# Nanobody variants against a Pseudomonadota glycosyltransferase

The target is a glycosyltransferase from Pseudomonadota: MTQSLNPSVSIIVPTYNEADSIVSLIQELFNYLPDGEVVVVDDASADGTADLVAALNDPRISLVRRTRDRGLASAIMRGIIEARAPVIGWIDADAWMLPPLLPKMIEGLGDYDMVVASRFVEGGGDDRHWMRVLASRAMNSFAHLVLGGYVKDFSSNFVVIRRKVLDAVLPIPTGYGEFFIELVHRSQLKGLKILEIPYVLSERTGGTSKSAPNLTNFLFYGMRYALRIVMARIKGVHYD

The starting nanobody, numbered sequentially rather than by an antibody scheme: EVQLVESGGGLVQAGGSLRLSCVASGITIENPAMAWYRQPPGNERDWVATIALDVAAYADSVKGRFTVSRDNAKNTLYLQMNSLEPEDTATYYCWDIKNDIWGQGTLVTVSS

A model of the two together, with the target as the first chain:
């Protein structure tokens, strides 16, 4: 196998204890993007995640080992620094349904600056527990009300962009998934063209708390997102 | 409900070999990721090896000496331990990563 010196796309995969999913995800990524590279940013997993990635021994993979969890946003930024391709994207390690969409998302960059996988456009969906779906729809509706614009899904966190987009908007490397709300908002303020491609989010199965969603965590998480949305609106006005 | 039972531990002289087994019940036989950990006396659990699909990874301290494998038909995870050293003395645990279920452990003692 010849190492790609000029990958066509860089896909960043942040990981923390993803041994169950990371190998199959990487295999699917290369199945759909054979000329791409994968940048894994591992935050000191305890289950052998980083070592599994290394054991693949594939020159198209770059592995960054961090010594502690510094948040999702900083992991994505660290991956952007490693990425070499003119097209950059990122995907969660357990998002098995999303690699088949990547060719279509990259094709969308012909006419758009940023292509986002979206649960809330025609053809999209969310097959999770109804309370999680309702909360997610309410949060996204609130974001749309406060921030404006046309993007329906501010929080999917599955995106491809042209590298040049980073000259206009750079992710703020603090926090977790809420950073994506700010990135999308700032991209709209800069006049970037954003395409949403539909996808259906599938329920993650496990032997855990399906019977009693942690309401306190949902409320606390929702309050953090709501505050971040309001602050993004305020900061956006001041930046102009 | 997933239950994991380790076996195959015991006393062995340095340089010897043991094969540990971890039998899983109450789950599908094709778990994507399983791991071995060990807890030396008086210390924390240390990662030993992980297997996911056909890919295995090992801690540096056991590379080349230990081999993880599984038999899906028997729903069993194995750890072949060769060239054992006194430092390998520990209680060995298997872990079903997806379900976050641990076995009760099997003691391995390596005498010098």
């Amino acid at each position: 196998m010849t190492q790609s010196l000029n990958p066509s796309v860089s896909i960043i995969v942040p990981t923390y204890n993803e041994a169950d999913s990371i190998v199959s995800l990487i295999q699917e990524l290369f199945n759909y993007l054979p000329d791409g590279e994968v940048v894994v940013v591992d935050d000191a997993s305890a289950d052998g995640t980083a070592d599994l990635v290394a054991a693949l021994n594939d020159p198209r993979i770059s592995l960054v080992r961090r010594t502690r969890d510094r948040g999702l946003a900083s992991a994505i930024m660290r991956g952007i620094i490693e990425a070499r391709a003119p097209v950059i994207g990122w995907i969660d390690a357990d998002a098995w349904m999303l690699p088949p969409l990547l060719p279509k998302m990259i094709e969308g960059l012909g006419d758009y600056d940023m292509v986002v996988a979206s649960r809330f456009v025609e053809g999209g969906g969310d097959d999770r527990h109804w309370m999680r779906v309702l909360a997610s729809r309410a949060m996204n509706s609130f974001a749309h009300l406060v921030l404006g614009g046309y993007v329906k899904d501010f929080s999917s966190n599955f995106v491809v962009i042209r590298r040049k987009v980073l000259d206009a908007v750079l992710p703020i490397p603090t926090g977790y998934g809420e950073f994506f709300i700010e990135l999308v908002h700032r991209s709209q303020l800069k006049g970037l063209k954003i395409l949403e491609i539909p996808y259906v989010l599938s329920e993650r199965t496990g032997g855990t708390s399906k019977s009693a969603p942690n309401l306190t965590n949902f409320l606390f998480y929702g309050m953090r997102y709501a505050l971040r949305i309001v602050m993004a609106r305020i900061k956006g006005v001041h930046y102009d | 409900e997933v239950q994991l039972v380790e076996s195959g531990g015991g006393l062995v002289q340095a340089g010897g070999s043991l094969r540990l087994s971890c039998v899983a019940s109450g789950i599908t036989i094709e778990n994507p990721a399983m791991a071995w950990y060990r807890q030396p006396p008086g210390n924390e659990r240390d990662w030993v090896a992980t297997i996911a699909l056909d890919v295995a990874a090992y801690a540096d301290s056991v590379k080349g000496r230990f081999t993880v494998s599984r038999d899906n038909a028997k729903n069993t995870l194995y750890l072949q331990m060769n060239s054992l050293e006194p430092e390998d003395t520990a209680t060995y645990y298997c872990w079903d990563i997806k379900n976050d279920i641990w076995g009760q452990g099997t003691l391995v003692t390596v005498s010098s």

All structures and binding effects here are model predictions, and experiments might show something different.

## I97->E

The I97->E variant's predicted grip on the target is looser than before. In CDR3, the binder's I97 only grazes target A19, and with glutamate the complex cannot be placed reliably. Repulsion from the nearby target D20 and D47 may be responsible.

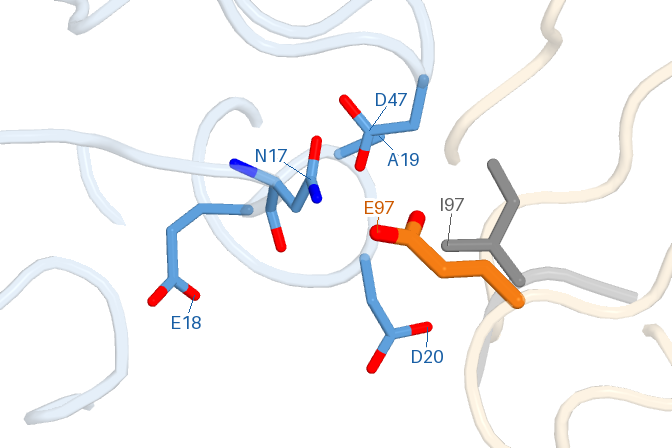
I97->E near target A19, D20 and D47, with the old side chain gray, the new one orange and target residues blue. The close-ups each come from a single predicted structure, whose polar contacts are dashed; the discussion ignores those that don't recur across predictions.

## T50->N

T50->N is expected to weaken binding. The binder's T50, in CDR2, hydrogen-bonds to the backbone of target D47 and rests against target L52. Asparagine, which yields no dependable pose, can also hydrogen-bond but has a different reach and lacks threonine's methyl group.

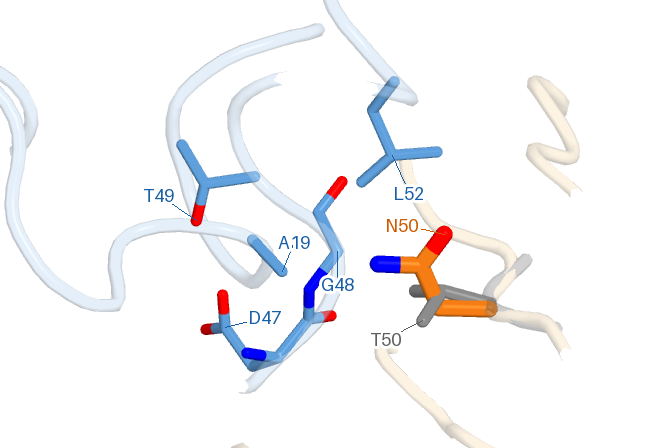
T50->N laid onto the earlier pose, near target D47 and L52.

## T50->H + K98->S

For the T50->H + K98->S variant, binding probably deteriorates. Its placement is uncertain. Histidine may be too bulky for threonine's niche, while serine shortens a CDR3 side chain that lay against target D20. Either could be at fault.

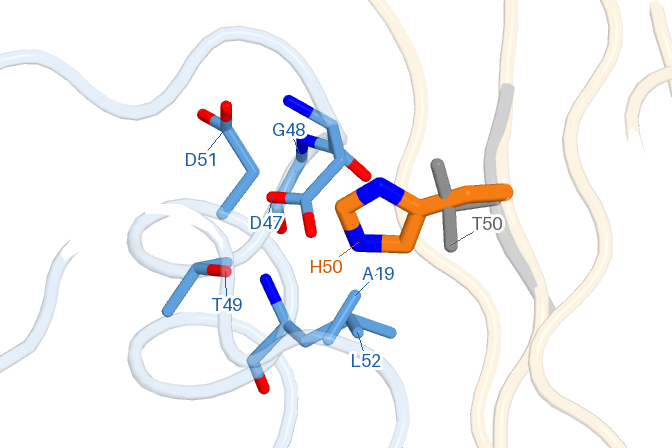
T50->H laid onto the earlier pose, near target D47, G48 and L52.

## A52->V

The A52->V variant's modelled hold is weaker than the starting design's. The binder's A52, in CDR2, sits against L52 of a target helix. Valine leaves the pose unresolved, perhaps because a branched side chain crowds this spot.

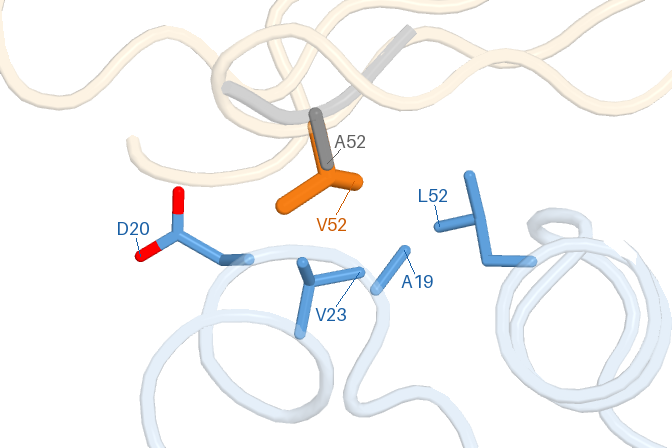
A52->V laid onto the earlier pose, near target V23 and L52.

## V55->P

V55->P is expected to impair binding. The binder's V55, also in CDR2, makes a nonpolar contact with target A55. No trustworthy pose emerges with proline, whose constrained backbone may distort the loop.

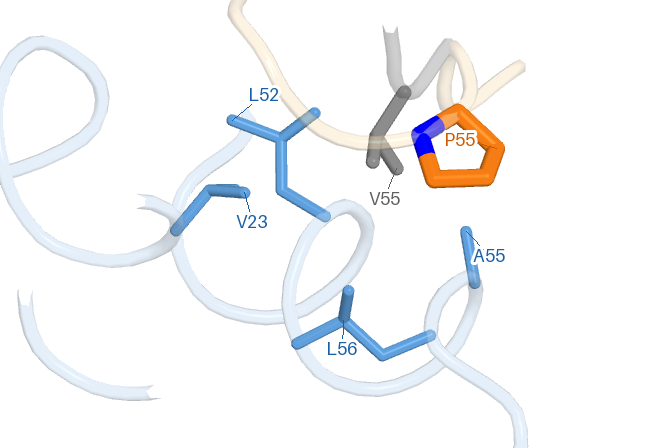
V55->P laid onto the earlier pose, near target L52, A55 and L56.

## V55->I + A57->N

With V55->I + A57->N, binding probably worsens. The original CDR2 residues cover a target helix, valine at A55 and alanine at D51 and L52. Both replacements add bulk and the pose becomes unreliable, but their effects cannot be separated.

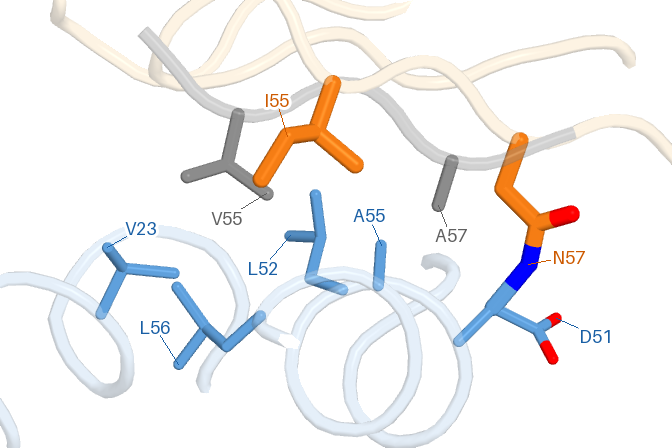
V55->I + A57->N near target D51, L52 and A55.

## A33->K + V55->Y

The A33->K + V55->Y variant's computed grip is looser. The binder's A33, in CDR1, lies against target D20. Lysine offers a complementary charge, yet no convincing complex forms. Its length, or the tyrosine ring facing target A55, may be hard to accommodate.

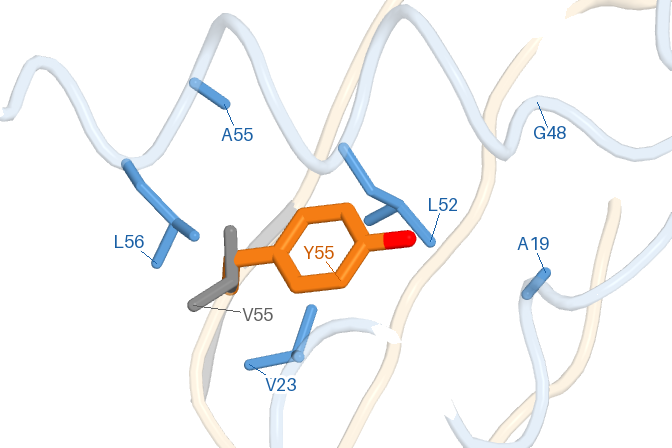
V55->Y laid onto the earlier pose, near target L52, A55 and L56.

## L53->Y

L53->Y is expected to reduce binding. From CDR2, the binder's L53 leans on V23 and S24 of a target helix. The pose is indeterminate with tyrosine, suggesting that its long, rigid ring fits less well than leucine.

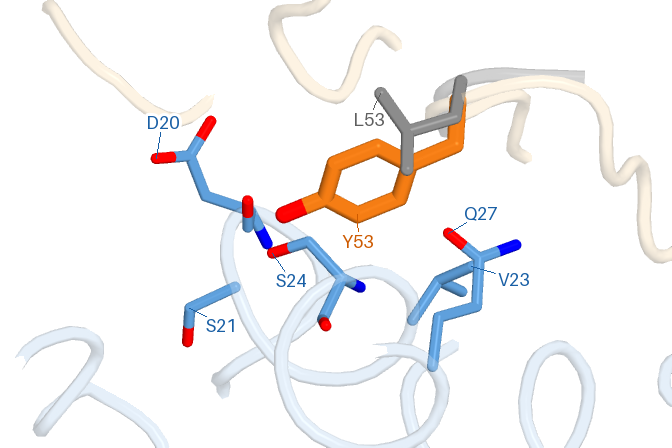
L53->Y laid onto the earlier pose, near target V23, S24 and Q27.

## A57->H + K98->T

For A57->H + K98->T, binding probably declines, so the starting sequence remains the working design. Histidine puts a ring where alanine met target D51 and L52, and threonine removes the positive charge beside target D20. Either might explain why the pose is uncertain.

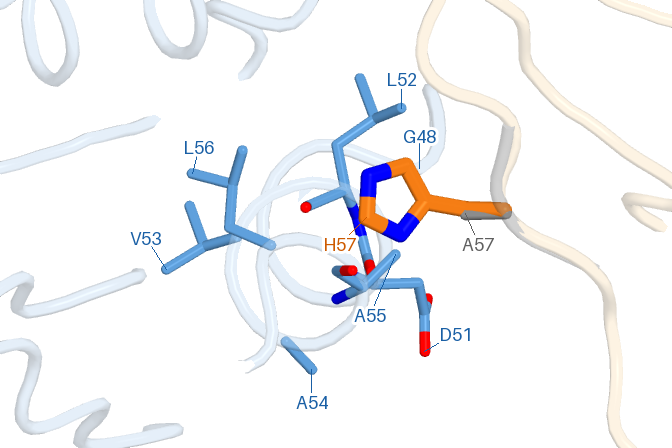
A57->H laid onto the earlier pose, near target D51, L52 and A55.

## P32->Y

The P32->Y variant's predicted grip is tighter, and it becomes the working design. Neither residue at this CDR1 position touches the target consistently, so direct contacts do not explain the gain. The pose shifts, possibly because removing proline lets the loop settle differently.

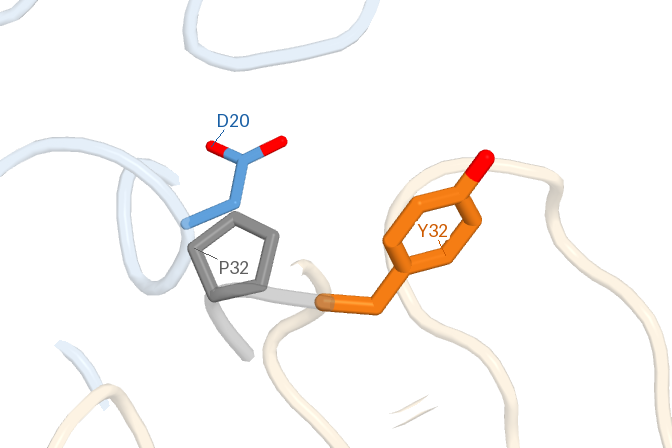
P32->Y with target D20.

## E30->K + I97->V

E30->K + I97->V is expected to improve binding, and both replacements are carried forward. Binder position 30, in CDR1, makes no lasting contact before or after, and valine brushes target A19 and D47 much as isoleucine does. Elsewhere, the binder's A33 gains a backbone hydrogen bond to target D20, and its K98 again lies against that aspartate. Added positive charge or a smaller residue at 97 could suit this acidic surface, but neither is tested alone.

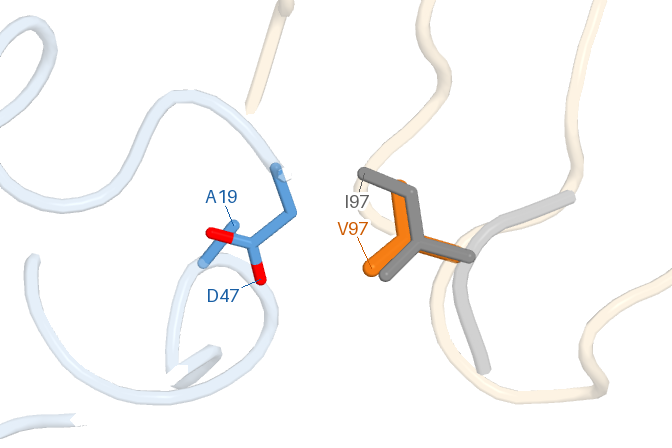
I97->V near target A19 and D47.

## A52->T

For the A52->T variant, binding probably deteriorates, and alanine stays. Threonine keeps the contact with target L52 and adds target V23, while the binder's V55 reaches target L56. These extra contacts do not account for the loss. Valine was also unfavorable here, which suggests that branching fits poorly.

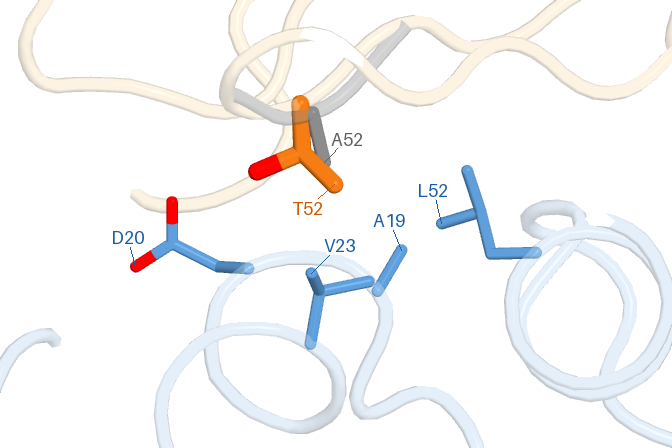
A52->T near target V23 and L52.

## Y32->K

The Y32->K variant's modelled grip is far tighter, making it the working design. Tyrosine by now grazes target D20, and lysine lightly touches both D20 and the target's loop residue G206. The binder's V55 also gains target L56, though it did so with A52->T too. Such modest contacts hardly explain so large a gain, but attraction between lysine and the acidic loop may contribute.

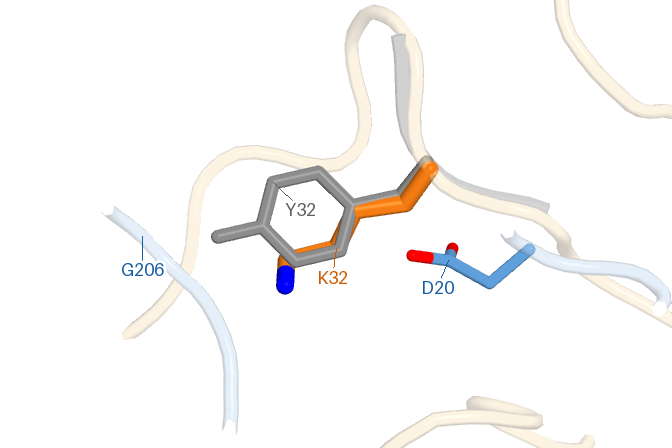
Y32->K near target D20 and G206.

## V97->N

V97->N is expected to weaken binding greatly, and valine is kept. Valine sits against target D47, whereas asparagine hydrogen-bonds to it. That bond may not repay the cost of stripping water from polar groups and losing a nonpolar contact.

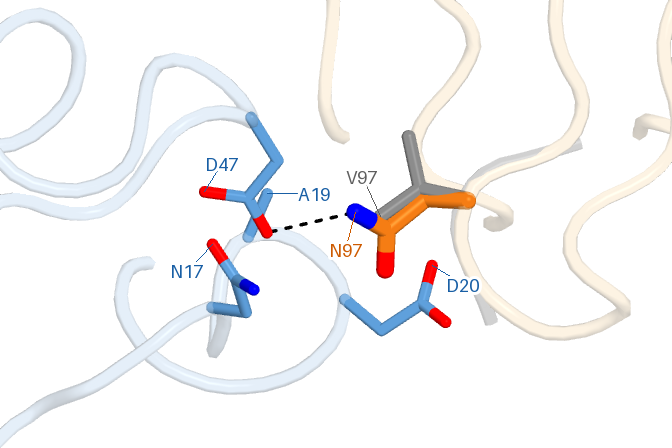
V97->N near target A19 and D47.

## K32->L + V97->I

For K32->L + V97->I, binding probably deteriorates sharply, and neither replacement is kept. Leucine loses lysine's light contacts with target D20 and G206, and isoleucine only skims target A19 and D47. The binder's A33 loses its backbone hydrogen bond to D20, and its V55 leaves target L56. The binder's K98 is no longer close to the like-charged target R204, but any relief seems insufficient. Either replacement, or both, could drive the loss.

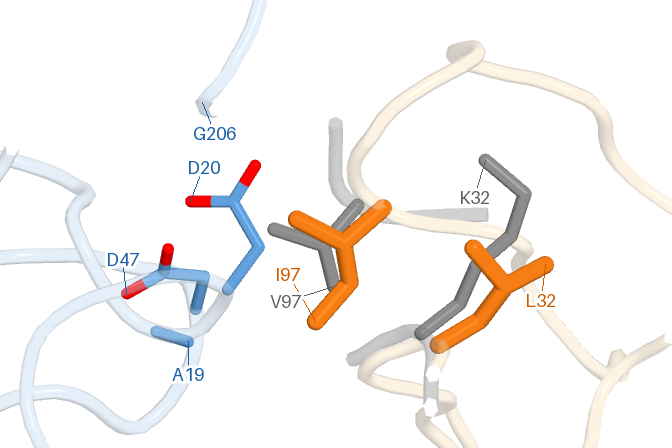
K32->L + V97->I near target A19, D20, D47 and G206.

## A33->H

The A33->H variant's predicted grip is far looser than the working design's. The binder's A33 nestles against target A19 and D20, hydrogen-bonding to D20 through its backbone. Histidine gives no credible pose, plausibly because its ring prevents that close approach.

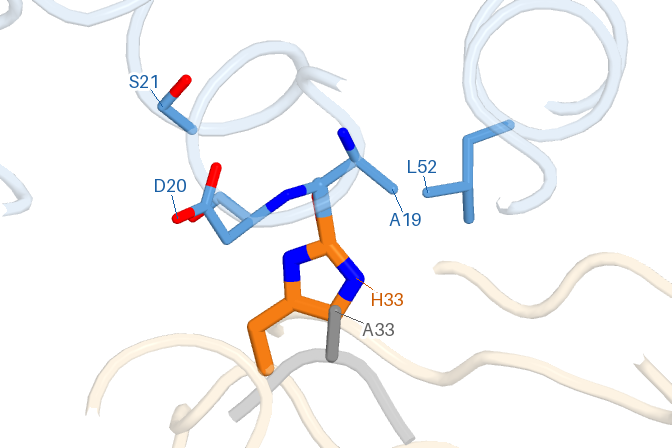
A33->H near target A19 and D20.

## The final design and what the target favors

The best design carries E30->K + P32->K + I97->V. It has a confidently modelled interface and is predicted to bind far better than the start.

Its sequence is: EVQLVESGGGLVQAGGSLRLSCVASGITIKNKAMAWYRQPPGNERDWVATIALDVAAYADSVKGRFTVSRDNAKNTLYLQMNSLEPEDTATYYCWDVKNDIWGQGTLVTVSS

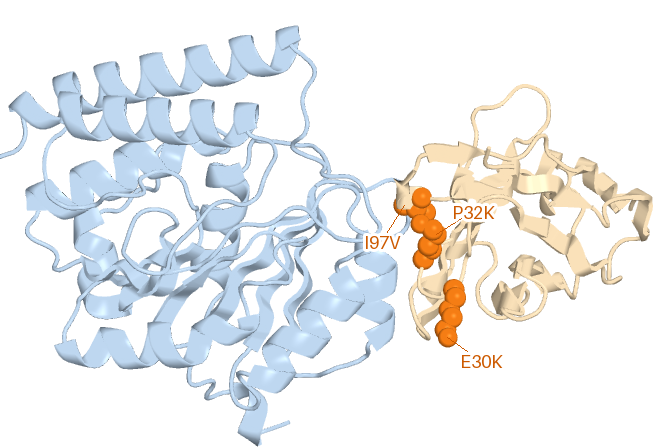
The whole final complex, with the target pale blue, the binder pale orange and side chains that differ from the start as orange spheres.

On the target's helices, the predictions favor compact, mostly nonpolar CDR2 side chains. The binder's A52 meets target L52, its L53 meets V23 and S24, its V55 covers V23, L52, A55 and L56, and its A57 meets D51 and L52.

At the target loop from A46 to G48, the binder's T50 and framework Y37 hydrogen-bond to the backbone, while its W47, W95 and V97 lie against target D47. The framework residues and W95 were never varied. Near target D20, the predictions favor alanine at binder position 33 and lysine at 32. The binder's K98 also contacts D20, despite its proximity to target R204. The value of lysine at 98 or 30 is not isolated.

The predictions argue against larger residues at binder positions 33, 50, 52 and 53, proline at 55, and acidic or amide side chains at 97. Added bulk at 55 or 57 is also suspect, though tested only in pairs. Overall, they favor a close fit of small side chains, with positive charge beside the acidic D20 loop.